User: The target is a CoA-binding domain-containing protein, possibly just one domain of it: MSILVNKFSKIIVQGFTGKEGSFHSKKMISYGTPIIGGVTPGKGGKTHLGKPVFNTVEEAVKKLNANVSIIFVPPMFAYDAIIESIDSGIKIIVCITEGIPISDMLKIKNYINFKKK
The starting binder is a nanobody: DVQLVESGGGLVQAGGSLGLSCAASGTIDSLNTMGWYRQAPGKQREMVATSSSGGSTNYADSAKGRFTISRDNAKNTVYLQMNSLKPEDTAVYYCNYRDLIIELSDFIYWGQGTQVTVSS

Predicted complex (target, then binder):
Amino acid sequence: MSILVNKFSKIIVQGFTGKEGSFHSKKMISYGTPIIGGVTPGKGGKTHLGKPVFNTVEEAVKKLNANVSIIFVPPMFAYDAIIESIDSGIKIIVCITEGIPISDMLKIKNYINFKKK
Amino acid sequence: DVQLVESGGGLVQAGGSLGLSCAASGTIDSLNTMGWYRQAPGKQREMVATSSSGGSTNYADSAKGRFTISRDNAKNTVYLQMNSLKPEDTAVYYCNYRDLIIELSDFIYWGQGTQVTVSS
């Protein structure tokens, strides 16, 4: 997977401990991508792939000063994951998830427009 | 901004075939997903098939085995080959474009739709 990364990116992964999140994060780390932590609700405080795991994006931003989120959550949960990153101040969100319900994508678009105001 | 131009819709008899195409132009991100959704009268718009710029494809159960999505990255164009068409495939088919990177800007775009009508 290609990611818009420079050496100053502070990247967290949402869905970090899941199958897709683990597989892709392992490859990105070995490639030198600056993955500094991840988010999986209910697994905060644990370590995964040598990186800290948090329960929320807000905690990861507060503790690690994260500025990029990469999303590997299932399509049913992508809306909540994206909104959480926006609300936590993440400016660059890379949503890899396919098959997200169209109504959820429209809600995200509307939410982004609301936040611009 | 991204503009989408669909073509290929029309009237076809049940059991027949029809090909759709959709060309994207404008500010195209290298990481995107394009695809086809459809909406029958009185129904919600539903995914039919998607194709990522990286080569991944996804199909609705109703399309598997009958529809094939493909894309030409050089032309930013996505194609849907529909075979063994049934009257229940009758709908307006919409091209969709989505950037994978969300930078608090518009990231999802729709075509104006093309009518596909399958007669018995």
What is the site like?

Model: It includes a target strand from Ile92 to Cys95, the loop after it, and helices bearing Ile82, Ile86 and the stretch from Ile102 to Lys116. Every structure and binding effect here is computed, not measured. Numbering is sequential along each chain, not an antibody scheme.

User: The first mutant is L104F, in the binder's CDR3. The starting design has no reliable placement, so Leu104 has no known partners. Does the change undermine binding?

Model: No, it is predicted to keep pace. Phe104 lies against target Ile86, Lys91 and Ile112, and its backbone hydrogen-bonds to Lys116. These contacts bring no clear advantage, so leucine stays.

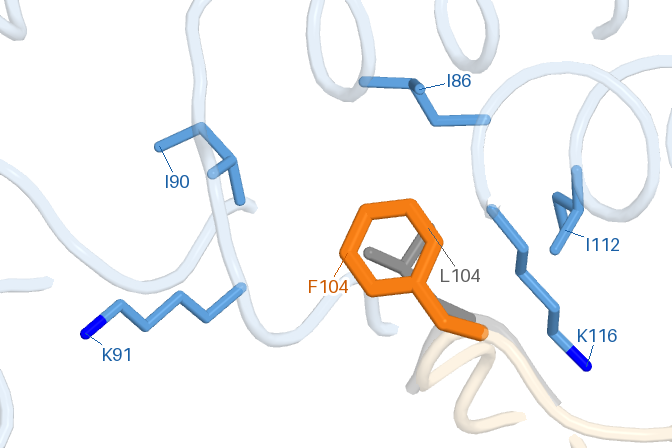
L104F near target Ile86, Lys91, Ile112 and Lys116, with the old side chain gray, the new one orange and target residues blue. Each close-up shows one of several predicted models, with close polar atoms joined by dashes; the text counts only contacts that most of the models share.

User: How would you describe the impact of I102G with S105D, at two CDR3 positions also without established contacts?

Model: Negative, most likely. The binder still finds no convincing position. Glycine loosens the backbone and aspartate adds charge, but either could be responsible, and neither is kept.

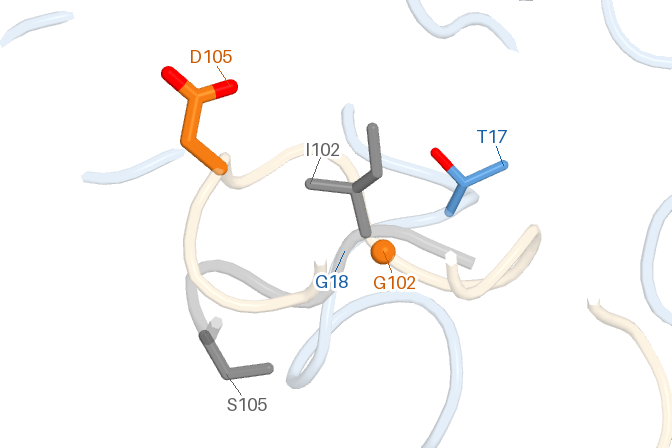
I102G and S105D near target Thr17 and Gly18, with the old binder laid onto the new pose.

User: Asp106 in CDR3 has no known partner either. How does D106I change affinity?

Model: It probably lowers it. Replacing the acid with a hydrophobic side chain leaves the placement uncertain, so no contacts explain the loss. Asp106 stays.

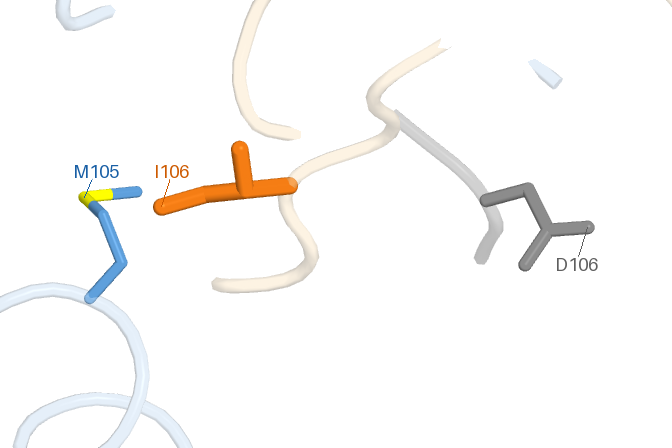
D106I near target Met105, with the old binder laid onto the new pose.

User: E103R reverses a charge in CDR3, again with no established contacts. Does it undermine the starting design?

Model: No, it is predicted to improve on it, and becomes the running best. The binder now settles on the target, with Arg103 just grazing Leu4 and Lys91. Such light contact explains little, though the reversed charge may help the loop adopt a suitable shape.

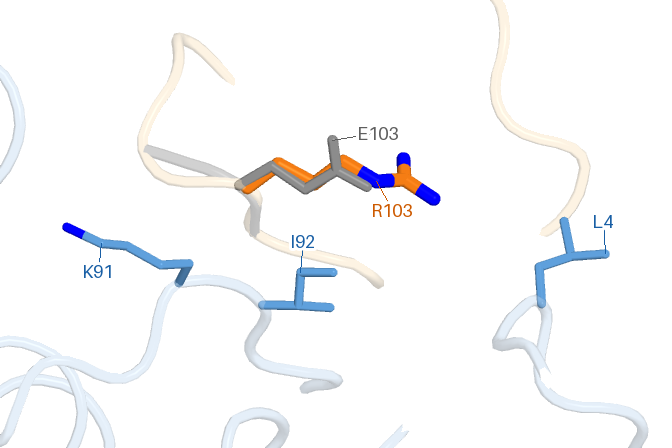
E103R beside target Leu4, Lys91 and Ile92.

User: In that pose, CDR3's Phe107 rests against target Met105, Ile108, Lys109 and Ile112. What is the impact of F107Y?

Model: Strongly negative, most likely, and the binder loses its defined position. Tyrosine adds only a hydroxyl, which may be hard to accommodate against this largely hydrophobic helix face. Phe107 stays.

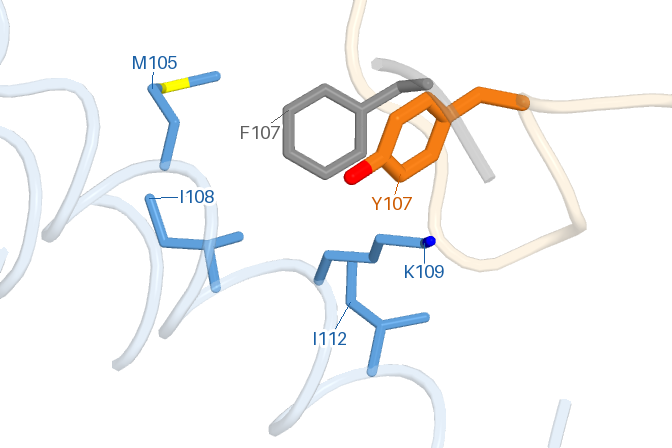
F107Y with target Met105, Ile108, Lys109 and Ile112.

User: Ser52 in CDR2 has no lasting contact, while binder Ile102 touches target Ile82 and pairs backbones with Ile93. How does S52T with I102L change affinity?

Model: It probably lowers it sharply, and no dependable pose remains. Leucine branches farther from the backbone than isoleucine and might fit the strand pairing less well, but the threonine could also contribute. Both are dropped.

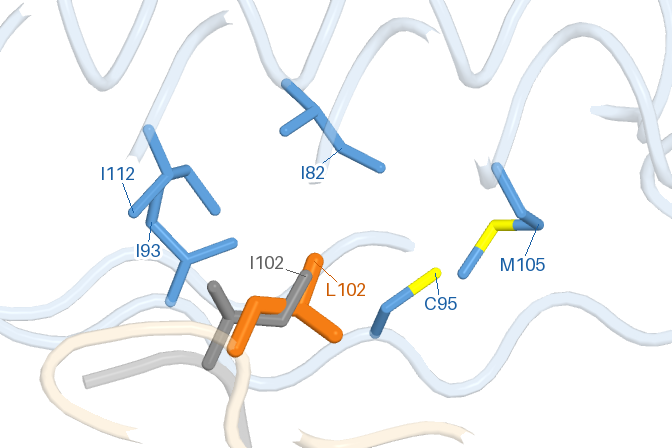
I102L with target Ile82, Ile93, Cys95, Met105 and Ile112.

User: Does S52Y, alone at that idle CDR2 position, undermine what the running best does well?

Model: No, the predictions say it builds on it, and this mutant becomes the running best. Tyr52 reaches target Glu98. Binder Ser56 also gains a hydrogen bond to Glu98, and binder Ile108 meets target Leu106. The longer side chain plausibly helps CDR2 engage the target loop.

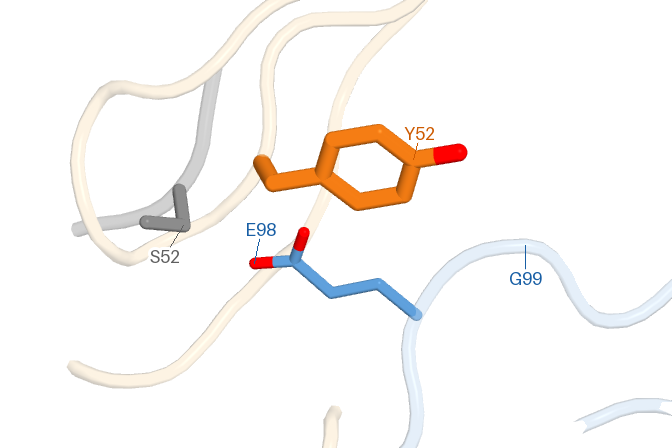
S52Y beside target Glu98 and Gly99.

User: Arg98 in CDR3 leans on target Met105. How would you describe the impact of R98V?

Model: Strongly positive, most likely, giving a new running best. Val98 only brushes target Ile102 and Met105, while Tyr52 extends to Gly99. Some contacts disappear: binder Ile101 with Val94, binder Ile102 with Ile82, and binder Ile108's backbone hydrogen bond to Lys109. The gain may therefore come from removing a bulky, charged group from a hydrophobic patch.

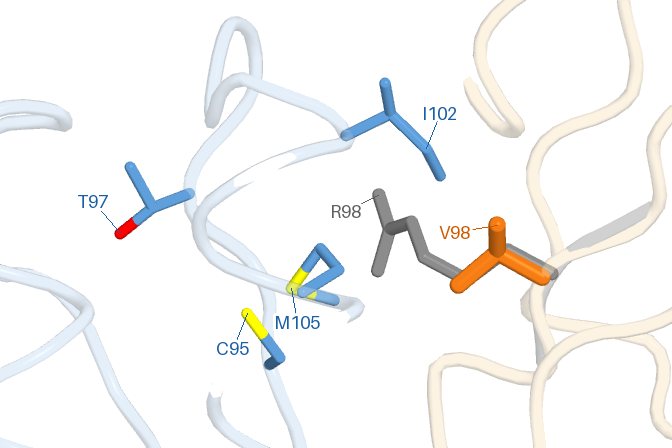
R98V with target Cys95, Thr97, Ile102 and Met105.

User: Ser56 in CDR2 hydrogen-bonds to target Glu98. How does S56H change affinity?

Model: It probably leaves it unchanged. His56 makes the same bond, suggesting that either polar side chain can serve. The running best keeps serine.

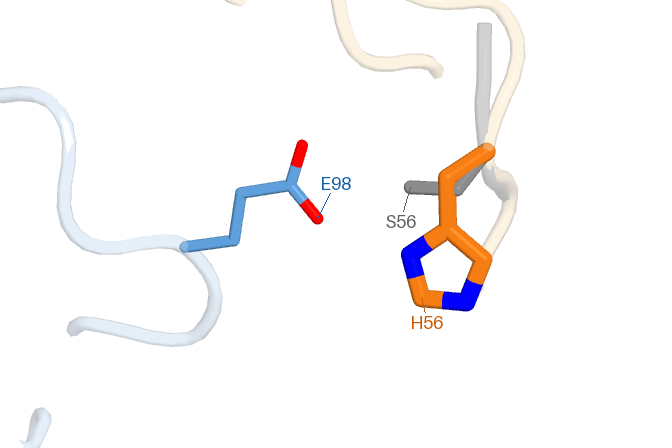
S56H beside target Glu98.

User: Binder Ile102 still shares a backbone hydrogen bond with target Ile93. Does I102P undermine the running best?

Model: Yes, severely, according to the predictions, and the binder no longer docks reliably. Proline lacks an amide hydrogen and restricts the backbone, both of which likely disrupt pairing with a strand. It is dropped.

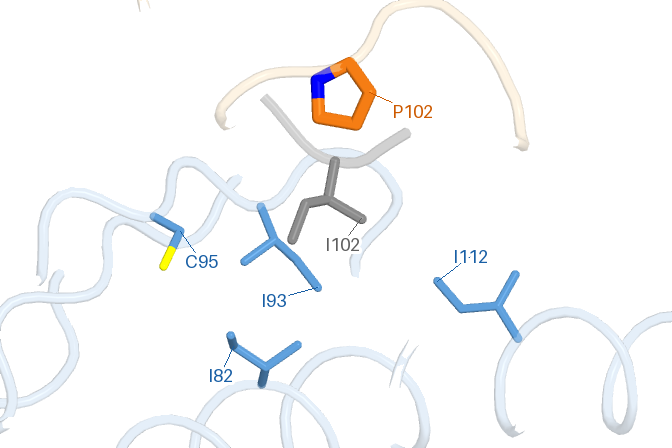
I102P with target Ile82, Ile93, Cys95 and Ile112, the mutant laid onto the earlier design's pose.

User: What is the impact of G54A with I102R? Gly54 in CDR2 skims target Glu98, and binder Ile102 has that bond to Ile93.

Model: Very negative, most likely, with no trustworthy placement. Arginine would bring a charge into hydrophobic surroundings, a plausible cause, although the alanine's share cannot be separated. Neither is kept.

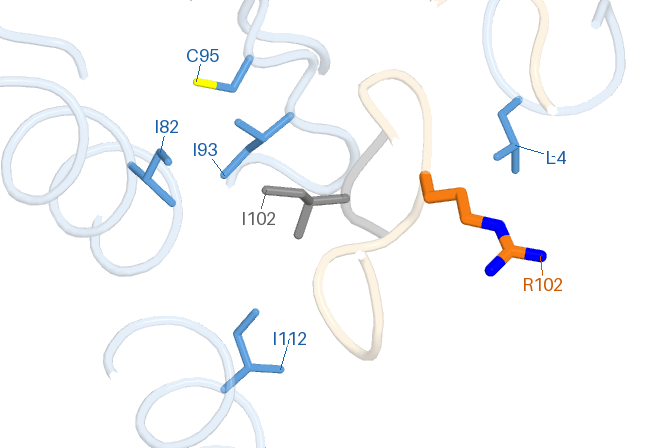
I102R with target Leu4, Ile82, Ile93, Cys95 and Ile112.

User: Binder Tyr52 lies against target Glu98 and Gly99. How does Y52N change affinity?

Model: It probably stays about the same, even though Asn52 makes only faint contact with Glu98. An aromatic ring thus seems unnecessary, and tyrosine's packing may not be the whole reason it outdid serine. Tyr52 remains.

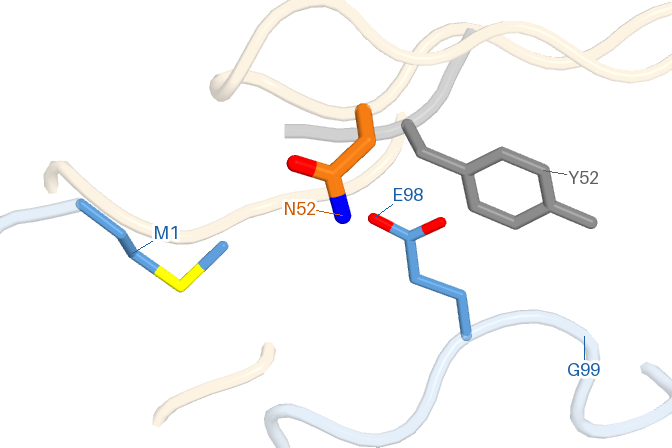
Y52N with target Met1, Glu98 and Gly99.

User: Y52W and F107M together alter that Glu98 and Gly99 contact and the one with target Met105, Ile108, Lys109 and Ile112. Do they undermine the running best?

Model: Yes, the predicted loss is large. Trp52 keeps Glu98 but not Gly99, and Met107 loses Ile112. Binder Trp110 leaves target Ile102 as binder Ile108 reaches it, while Val98 tightens against Met105 and binder Ile102 regains Ile82. Methionine may cover the helix less well than a flat ring, but tryptophan's bulk could also matter. Both are discarded.

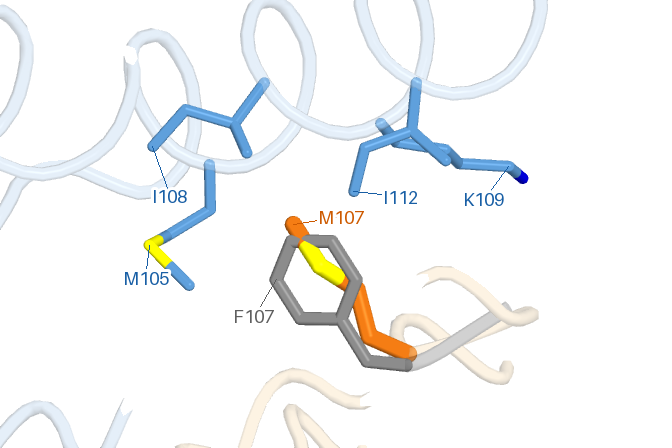
F107M with target Met105, Ile108, Lys109 and Ile112.

User: Leu100 in CDR3 touches target Cys95 and pairs with its backbone. How would you describe the impact of L100I?

Model: Negative, most likely. Ile100 keeps both interactions and adds Val94, Tyr52 hydrogen-bonds to the Gly99 backbone, and binder Ile102 touches Ile82. These additions do not explain a loss, though branching next to the backbone may crowd the pairing. Leucine stays.

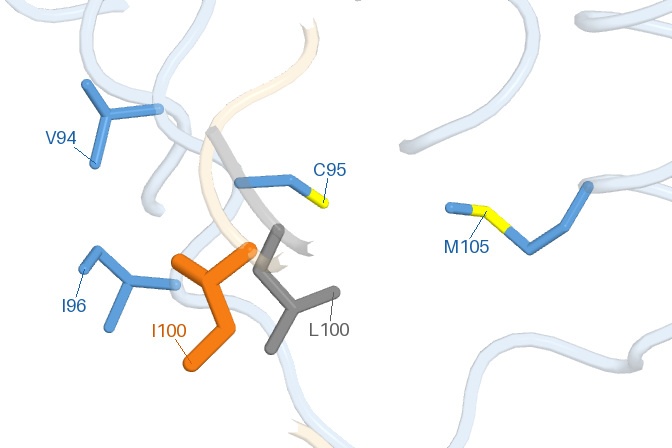
L100I with target Val94, Cys95, Ile96 and Met105.

User: Ser105 in CDR3 lightly touches target Ile112 and Lys116. How does S105G change affinity?

Model: It probably makes no real difference. Gly105 has the same glancing contacts, so the serine side chain appears to contribute little. The running best is unchanged.

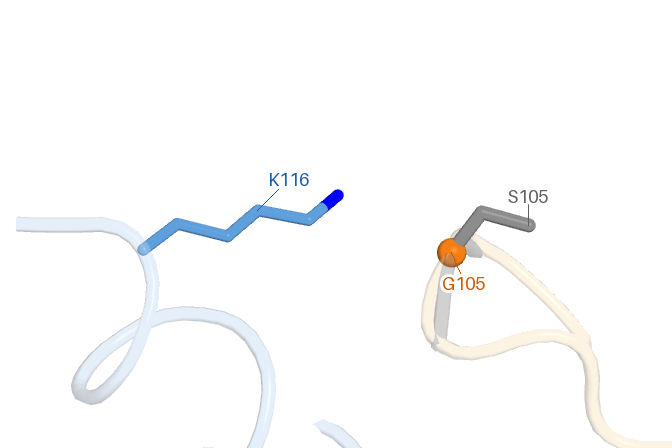
S105G beside target Lys116.

User: Binder Gly54 grazes target Glu98, and Ser56 hydrogen-bonds to it. Does G54D with S56T undermine the running best?

Model: Yes, heavily, in the predictions. The binder adopts a different pose, where Asp54 forms a salt bridge with target Lys91 and Thr56 hydrogen-bonds to that lysine. Repulsion between Asp54 and Glu98 may push CDR2 away, but neither change is tested alone. Both are dropped.

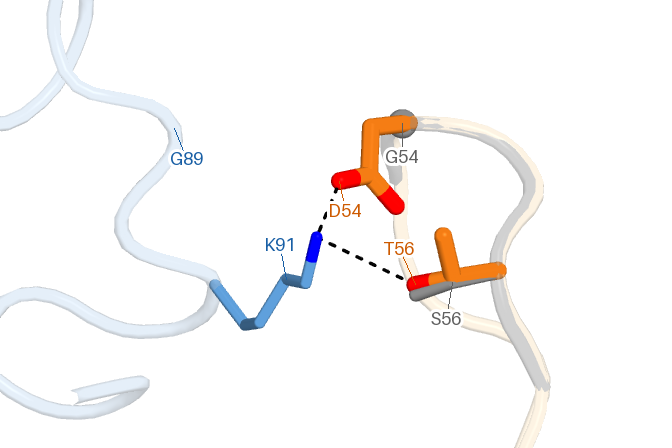
G54D and S56T near target Gly89 and Lys91, with the old binder laid onto the new pose.

User: What is the impact of I102V, at the binder residue paired with target Ile93?

Model: Negative, most likely, although the backbone bond survives. Valine keeps isoleucine's branching but is a carbon shorter, so it may fill the hydrophobic space less completely. Isoleucine stays.

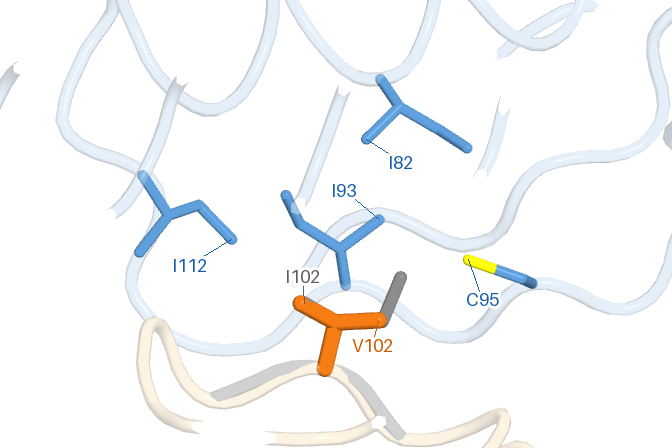
I102V with target Ile82, Ile93, Cys95 and Ile112.

User: Binder Gly54 sits lightly on target Glu98, and Leu100 both touches Cys95 and bonds to its backbone. How does G54R with L100G change affinity?

Model: It probably raises it, and both join the running best. Arg54 rests on target Met1, while Gly100 keeps the Cys95 backbone bond without a side chain. Tyr52 bonds to the Gly99 backbone and binder Ile102 touches Ile82, but the same happens with L100I, which fares worse. Glycine may relieve crowding, or arginine may suit the vicinity of acidic Glu98, and neither can take sole credit.

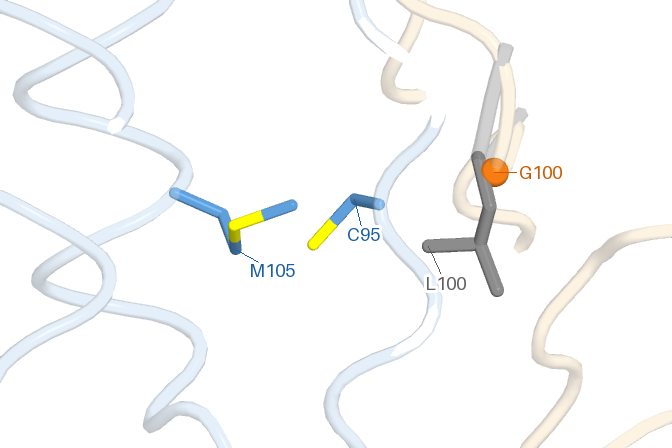
L100G with target Cys95 and Met105.

User: Which design is best overall?

Model: That last mutant, carrying S52Y, G54R, R98V, L100G and E103R. It is predicted to bind far better than the start, with a confidently modelled interface.

Its sequence is: DVQLVESGGGLVQAGGSLGLSCAASGTIDSLNTMGWYRQAPGKQREMVATSYSRGSTNYADSAKGRFTISRDNAKNTVYLQMNSLKPEDTAVYYCNYVDGIIRLSDFIYWGQGTQVTVSS

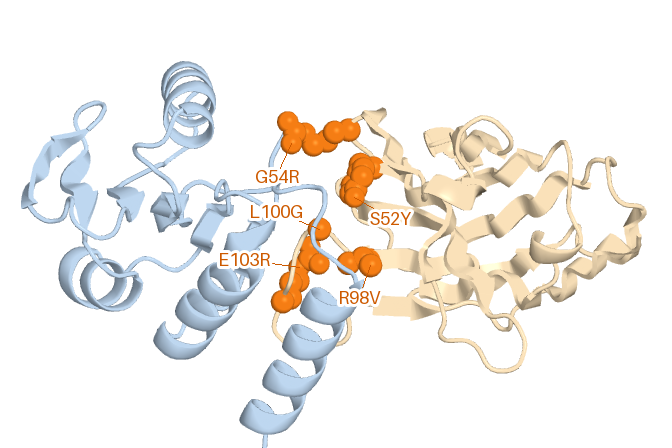
The final complex, with the target pale blue, the binder pale orange and side chains that differ from the start as orange spheres.

User: What does this target want from a binder?

Model: The predictions favor a CDR3 that pairs with the target's strand, through Gly100 to Cys95 and Ile102 to Ile93. Binder position 102 does best as isoleucine, which also touches Ile82, while position 100 can do without a side chain.

Hydrophobic side chains cover the helices. Binder Phe107 lies on target Met105, Ile108, Lys109 and Ile112, and binder Ile108 on Met105, Leu106 and Lys109. Leu104, where phenylalanine also serves, meets Ile86, Lys91 and Ile112. Framework Tyr37 and Trp110 flank target Ile102, and CDR1's Leu31 touches Ile96.

Elsewhere on the binder, the predictions favor valine over arginine at 98 and arginine over glutamate at 103. CDR2 is more tolerant near target Glu98, accepting tyrosine or asparagine at 52 and serine or histidine at 56, with Arg54 reaching Met1.

They disfavor tyrosine at 107, proline or valine at 102, isoleucine at 100 or 106 and, less certainly, an acid at 54. Extra contacts alone do not ensure better predicted binding.